Designing a small binder for UreE

A proline sits in the middle of this site, on a loop that leads into a short helix bearing leucine and isoleucine side chains. It belongs to the urease accessory protein UreE from Halobacteriales, here the target of a helical minibinder of 67 residues.

Target sequence: MSDRVPSDHDAVDTHRVPIEAVGRTDRPRVVLPDAVGLSDGDIVTLALDGDDYEARVETSLDGDRTVTHAADNRRLARERDGENRLAEWVADATVSLGGSAHLDVVTEGHQYGLRTPGTRVVYTATAAPDSSLSDIASDLDG

Starting binder: SIIMKIKQNIYFIFKKKDPKAAKEMVKLVKKYPKLLKEFVKIIMKAQEDGLKPEVVLEKMKEVVKNN

Predicted complex (target, then binder):
Amino acid sequence: MSDRVPSDHDAVDTHRVPIEAVGRTDRPRVVLPDAVGLSDGDIVTLALDGDDYEARVETSLDGDRTVTHAADNRRLARERDGENRLAEWVADATVSLGGSAHLDVVTEGHQYGLRTPGTRVVYTATAAPDSSLSDIASDLDG
Amino acid sequence: SIIMKIKQNIYFIFKKKDPKAAKEMVKLVKKYPKLLKEFVKIIMKAQEDGLKPEVVLEKMKEVVKNN
Repeated sequence: MSDRVPSDHDAVDTHRVPIEAVGRTDRPRVVLPDAVGLSDGDIVTLALDGDDYEARVETSLDGDRTVTHAADNRRLARERDGENRLAEWVADATVSLGGSAHLDVVTEGHQYGLRTPGTRVVYTATAAPDSSLSDIASDLDG
Repeated sequence: SIIMKIKQNIYFIFKKKDPKAAKEMVKLVKKYPKLLKEFVKIIMKAQEDGLKPEVVLEKMKEVVKNN
């Protein structure tokens, strides 16, 4: 119960983010504000109306942090491979390319949620670890 | 401590899906500190591939049996 955090909870920071078309394609691009604390190459859990996926943050030529792909696991997200769950979500949702969605910061740097305006989602928030598994592996190798 | 850091990652990755399995993984990490490198490799692969917690626990138990 204490781990469940609704999207309208005071601890959740919500941002209105544009959903753009990449060039002349149907591929969505979610433009991320600087305030959400994401850097190029970061892989985060991205819930799409409450269903968890993995997304890789990229930087556009204009310097914007963006997400154009969401995948079933982190390997696919890193490679931007497999079914694009973000594109599926945009196609199925009432969010139009050129419109906007709500981006919830559940755990800064780790867990985010994307939802259509007017929807309410309940997240399972977990405390971010102090060190990544990659850092731990390096420490074990010496 | 490095065991505490591994514990934090286990809970971050698995507690939502299967808190009982996450607790069992932590018990193995605490009991077999000589196997931490192998456990971390298993957990990293699991996070990358989205493996179910019970599969991860089985892999960790297999490492214990083989060492």

All structures and binding effects below are computed predictions, and experiments might show something different.

The binder starts with two helices against the target. Its helix 1 runs past that proline, Pro129, reaching from the target's Ile136 to its Asp52. Its helix 3 covers the target's Leu133, Ala137 and Leu140, then ends beside the target's Arg74, Arg75 and Arg78. Each step makes one or more changes to the working design, meaning the best binder so far, and is judged against it.

1. What does Asn9→Lys + Gln47→Asp + Asp49→Arg do to the starting binder? Prediction: The modelled interaction gets much weaker, and the changes are dropped. Binder Asn9 hydrogen-bonds to the backbone of target Ser131, Gln47 rests against target Arg74, and Asp49 forms a salt bridge with target Arg75. The variant cannot be placed reliably. A lost hydrogen bond or a positive charge facing Arg75 could be responsible, but the effects cannot be separated.

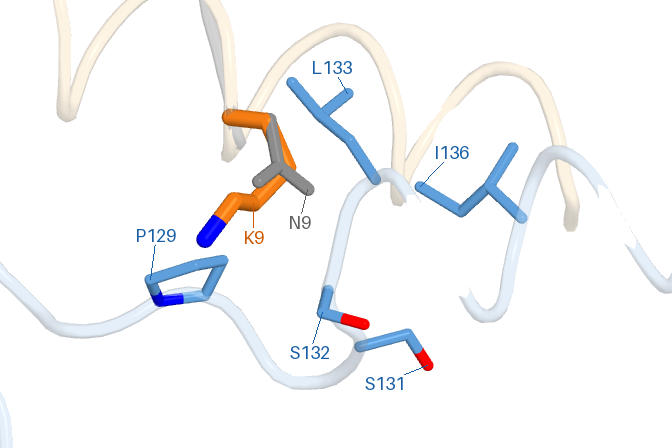
Asn9→Lys overlaid on the earlier pose, with the old side chain gray, the new one orange, and target residues including Pro129, Ser131 and Leu133 blue. Only one of the repeated predictions is pictured each time, with dashes for its possible hydrogen bonds; the text goes by what most predictions agree on, which may be fewer bonds.

2. How does Phe12→Leu, in helix 1, fare? Prediction: It is very harmful in the model, so Phe12 stays. The ring lies against the target's His110 and its loop from Thr126 to Pro129. Leucine is also hydrophobic but smaller, and may cover too little of that surface in this particular design, though there is no dependable structure to check.

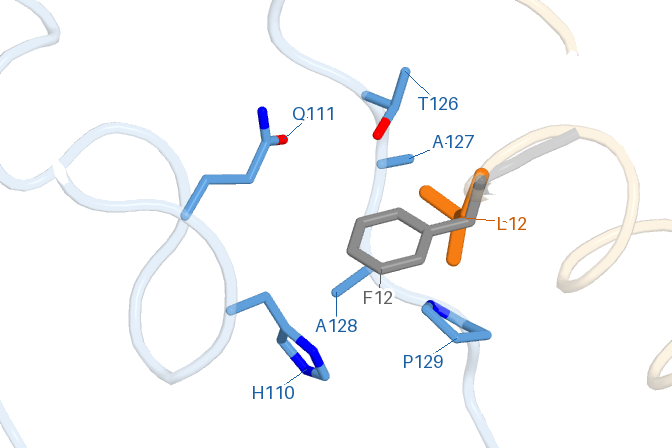
Phe12→Leu on the earlier pose, beside target His110, Gln111 and Thr126 to Pro129.

3. What follows from Leu36→Asn in helix 3? Prediction: The computed interaction is far weaker, with no clear docking arrangement. Binder Leu36, which is retained, touches target Leu140. Asparagine is similar in size, but its amide prefers water or hydrogen-bond partners, so it probably makes a poor neighbour for a leucine.

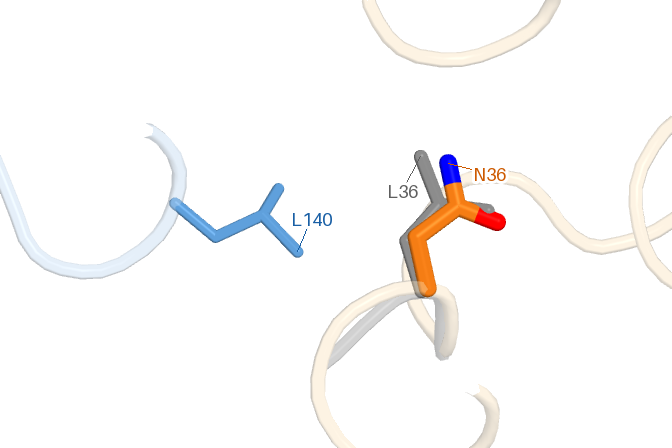
Leu36→Asn on the earlier pose, with target Leu140.

4. What is the effect of Phe12→Met + Met44→Ile + Gly50→Asn? Prediction: The set is expected to be very harmful and is discarded. In the working design, Phe12 covers the target's proline loop, Met44 meets target Leu133 and Ser134, and the binder's loop residue Gly50 grazes target Asn73. Two packing side chains are reshaped at once, and the variant's placement is uncertain, so no single change can be blamed.

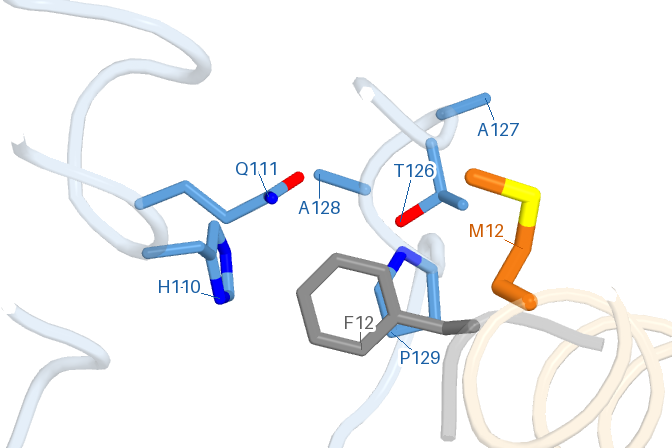
Phe12→Met on the earlier pose, near target His110, Thr126 and Pro129.

5. Does Lys37→Phe, in helix 3, alter binding? Prediction: It is predicted to be harmless but no better, so Lys37 remains. The lysine lies against target Leu140 and pairs with target Asp141. Phenylalanine gives up the salt bridge and touches target Ala137, Leu140 and Asp141, while binder Val40 gains contact with target Leu133. The added packing may offset the lost charge pair.

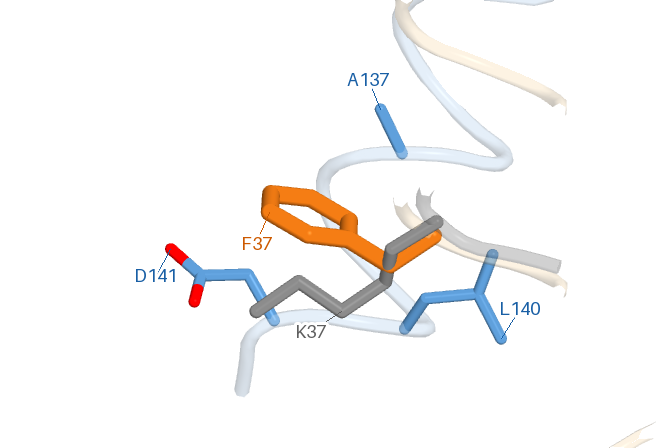
Lys37→Phe with target Ala137, Leu140 and Asp141.

6. What happens with Ile6→Leu + Phe12→Leu + Asp49→Ala? Prediction: The modelled interaction becomes much weaker, and none of the changes is kept. The original residues contact target Ile136, the proline loop and target Arg75, respectively, and the variant has no trustworthy fit. Step 2 suggests that Leu12 could be enough to cause this, so little is learned about the other two.

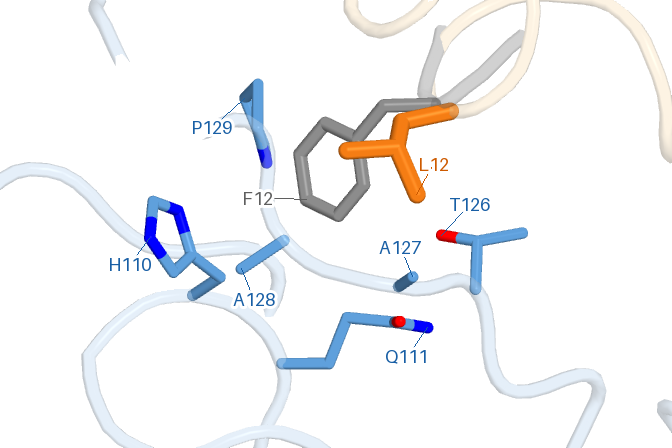
Phe12→Leu on the earlier pose, among target residues including His110, Ala128 and Pro129.

7. How does the binder respond to Met44→Ser in helix 3? Prediction: The change is predicted to be harmful, and Met44 is retained. The model cannot settle on a bound arrangement. A short, polar serine presumably cannot replace the long, nonpolar side chain that reaches target Leu133 and Ser134.

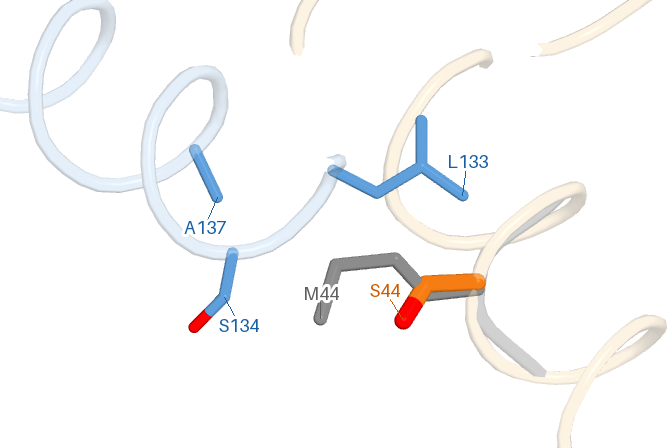
Met44→Ser on the earlier pose, with target Leu133, Ser134 and Ala137.

8. What comes of Phe12→Tyr + Gln47→Arg + Val55→Glu? Prediction: The modelled interaction gets stronger, and all three changes enter the working design. Tyr12 keeps the contacts of phenylalanine. Arg47 lies against target Arg74, as glutamine did, despite their like charges, and binder Glu48 gains packing against target Arg75. Position 55, in helix 4, has no lasting target contact before or after. This step alone cannot assign the credit.

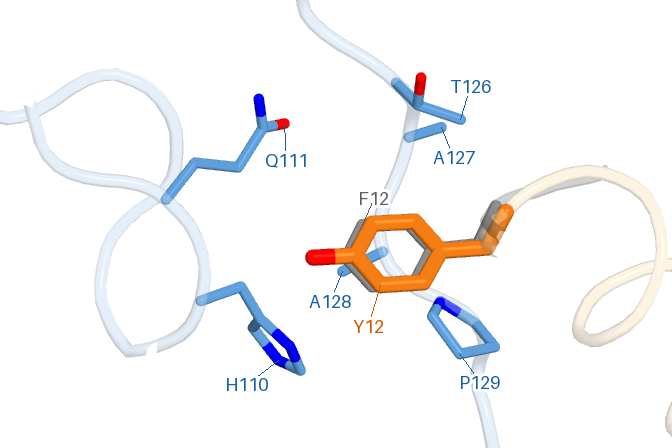
Phe12→Tyr with target His110, Gln111 and Thr126 to Pro129.

9. What does Glu48→Asp do at the end of helix 3? Prediction: Computed binding is essentially unchanged, and Glu48 stays. Aspartate keeps the backbone-to-backbone hydrogen bonds with target Arg74 and Arg75 and the salt bridge with target Arg78, while losing packing against the first two. Charge and backbone position seem to matter more here than side-chain length.

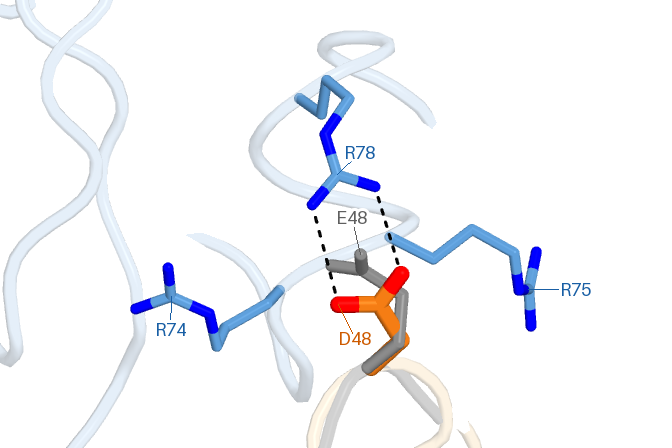
Glu48→Asp with target Arg74, Arg75 and Arg78.

10. What if Arg47→Gln restores the starting residue? Prediction: The reversal is harmful in the model, so Arg47 is kept. Glutamine still touches target Arg74 and removes the like-charge pairing, but binder Glu48 loses its packing against target Arg75. This isolates Arg47 as a contributor to step 8. Arginines can stack their flat guanidinium groups, which may be why the pairing is tolerated.

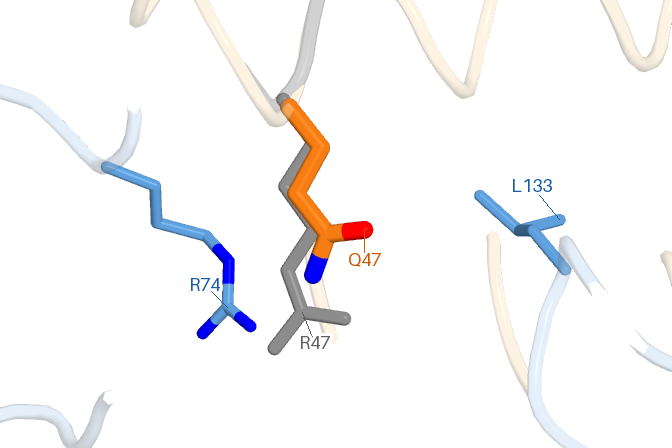
Arg47→Gln with target Arg74 and Leu133.

11. How does Tyr11→Gln, in helix 1, turn out? Prediction: It is predicted to be helpful, and Gln11 joins the working design. Tyrosine only brushes target Thr126, and glutamine makes equally faint contact with target Met1 and Thr126. Next door, binder Tyr12 gains contact with target Gln111. The benefit may be indirect, since the contacts at position 11 hardly explain it.

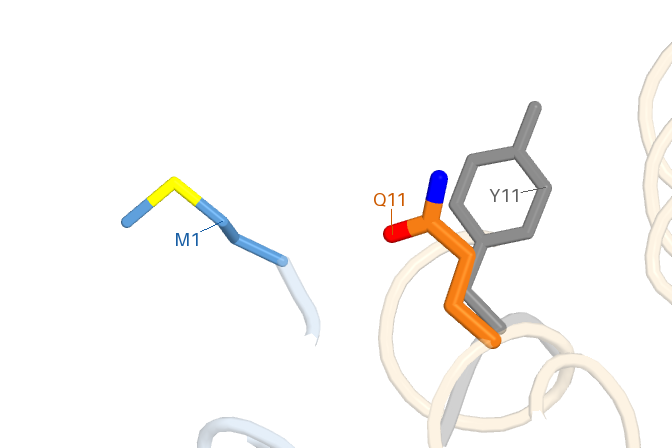
Tyr11→Gln with target Met1.

12. What is the result of Asn9→Val in helix 1? Prediction: The modelled interaction gets weaker, leaving Asn9 in place. Valine preserves the packing against target Pro129 and Leu133, but its side chain cannot hydrogen-bond to the backbone of target Ser131. A new salt bridge between binder Lys5 and target Asp139 apparently does not make up for that.

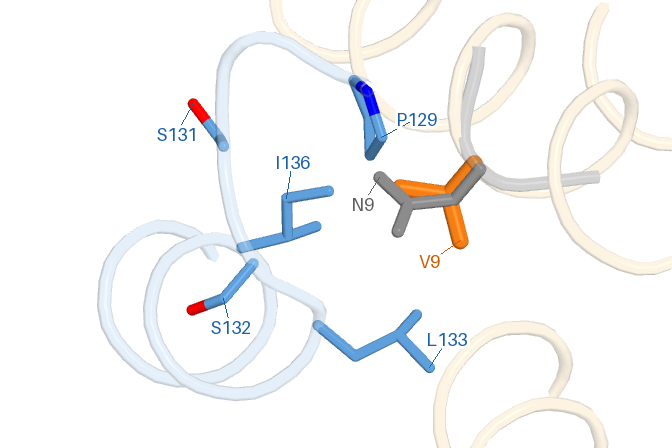
Asn9→Val with target residues including Pro129, Ser131 and Leu133.

13. Where does Gln8→Val + Tyr12→Trp + Lys16→Arg lead? Prediction: Together these helix 1 changes are expected to be harmful, and they are set aside. Val8 still touches target Pro129 but loses glutamine's hydrogen bonds to the backbone and side chain of target Asp130. Trp12 trades target Gln111 for Ala127, and Arg16 keeps the salt bridge to target Asp52. The missing hydrogen bonds are a plausible cause, though they are not tested alone.

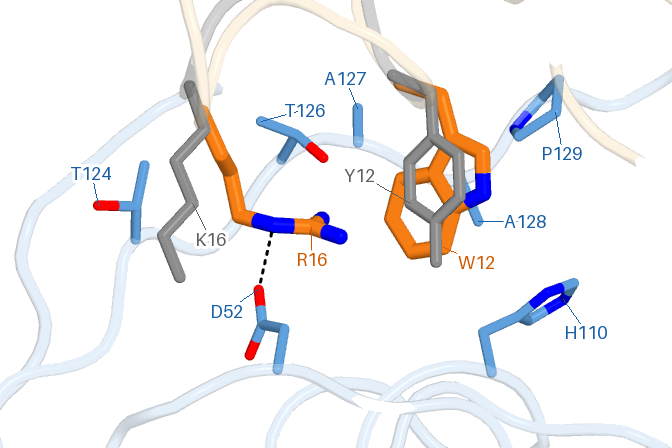
Tyr12→Trp + Lys16→Arg with target residues including Asp52, His110, Thr124 and Pro129.

14. What does Lys16→Glu do? Prediction: A much weaker modelled interaction results, so Lys16 is retained. Glutamate still touches target Thr124 and hydrogen-bonds to target Ser2, but the salt bridge with target Asp52 is gone. Binder Gln8 also loses a hydrogen bond to target Asp130, and binder Tyr12 loses target His110 and Gln111 while gaining Ala127. Repulsion from Asp52 may shift this part of helix 1.

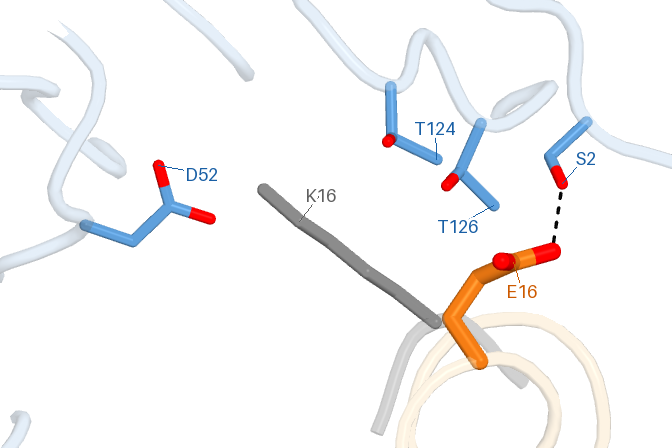
Lys16→Glu with target Ser2, Asp52, Thr124 and Thr126.

15. How does Arg47→Pro compare with the working design? Prediction: It is very harmful to computed binding and is not adopted. No reliable complex emerges. Proline lacks arginine's reach toward target Arg74 and has no backbone NH for helical hydrogen bonding, so it may distort the end of helix 3, where binder Glu48 and Asp49 meet the target's arginines.

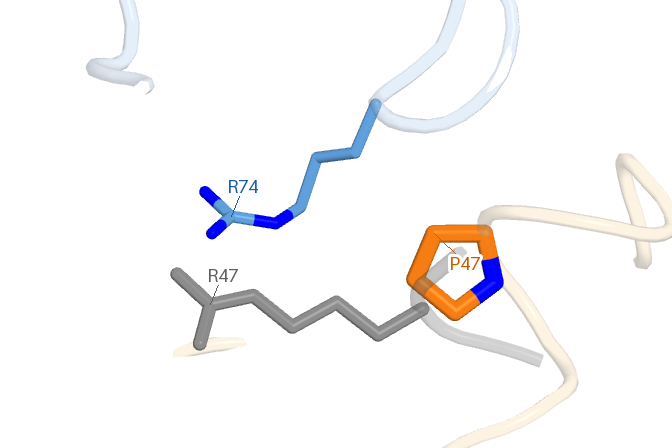
Arg47→Pro on the earlier pose, with target Arg74.

16. What happens with Met44→Arg? Prediction: The modelled interaction gets far weaker, and Met44 stays. Methionine rests on target Leu133 in the working design, whereas arginine touches Leu133, Ser134 and Ala137 and hydrogen-bonds to Ser134. These added contacts do not explain the loss. One possibility is the cost of pulling a charged group out of water onto a largely nonpolar surface.

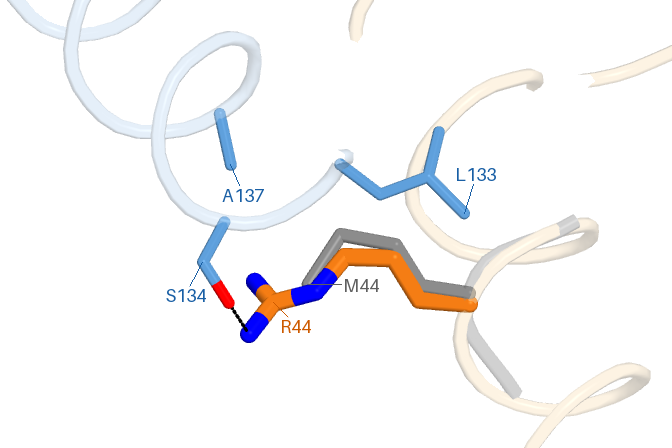
Met44→Arg with target Leu133, Ser134 and Ala137.

17. What is the effect of Gln11→Tyr + Lys16→Gln + Met44→Glu? Prediction: The combination is predicted to be very harmful and is dropped. It undoes step 11, removes the charge that pairs with target Asp52, and puts an acid at the position facing target Leu133. Each could contribute, but the variant has no dependable placement and their shares are unknown.

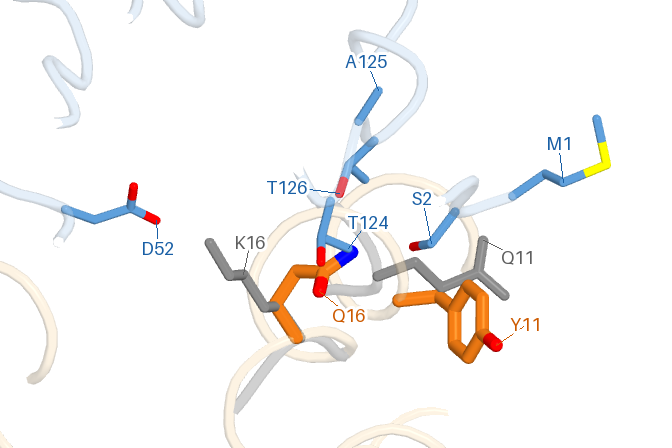
Gln11→Tyr + Lys16→Gln on the earlier pose, near target Met1, Asp52, Thr124 and Thr126.

18. What does Tyr12→Leu do? Prediction: The modelled interaction gets stronger, and Leu12 is carried forward. Leucine keeps contact with target His110, Gln111, Thr126 and Pro129, giving up Ala128. Binder Lys16 now packs against target Asp52 and hydrogen-bonds to the backbone of target Gly50, perhaps because a smaller neighbour lets it settle closer. Leucine at this position is very harmful in the prediction for step 2, but that variant lacks Gln11, Arg47 and Glu55. Its value evidently depends on this background, though which of the three matters is unresolved.

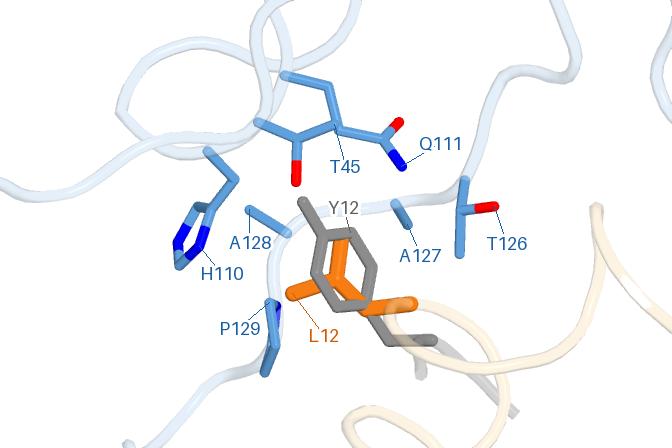
Tyr12→Leu with target residues including His110, Gln111, Thr126 and Pro129.

The best design overall is the one from step 18. It differs from the start by Tyr11→Gln + Phe12→Leu + Gln47→Arg + Val55→Glu. Its predicted interaction is much stronger than that of the starting binder, and its interface is modelled with confidence.

Final binder: SIIMKIKQNIQLIFKKKDPKAAKEMVKLVKKYPKLLKEFVKIIMKAREDGLKPEEVLEKMKEVVKNN

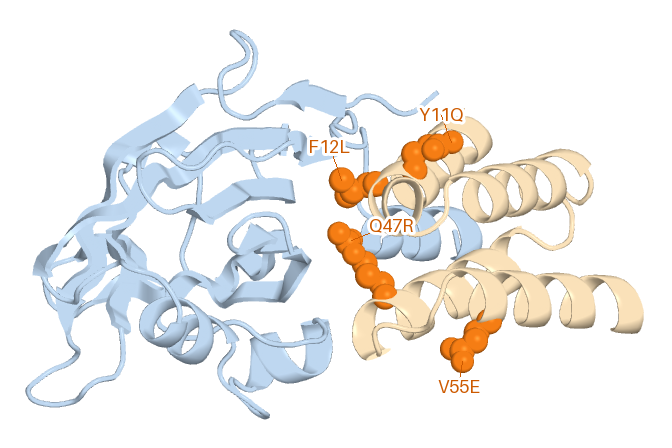
The whole final complex, with the target pale blue, the binder pale orange, and side chains that differ from the start as orange spheres.

Against this target, the predictions favor nonpolar cover for the helix bearing Leu133, Ile136, Ala137 and Leu140. The binder supplies it with Ile2, Ile6, Leu36, Val40, Ile43 and Met44. Single changes support leucine at 36 and methionine at 44, while nearby position 37 accepts either lysine or phenylalanine.

Along the target's proline loop, they favor hydrogen-bonding amides: binder Asn9 for target Ser131 and, less certainly, binder Gln8 for target Asp130. Binder position 12 packs between target His110 and Pro129, where leucine does best in the final background but poorly in the starting one. Glutamine is preferred to tyrosine at 11, and a positive side chain at 16 suits target Asp52. At the target's arginine cluster, the favored binder has Arg47, an acid of either length at 48, and Asp49, which is never changed alone.

The predictions argue against polar or charged replacements at binder positions 36 and 44, an acid at 16, proline at 47, and giving up the hydrogen bond at 9.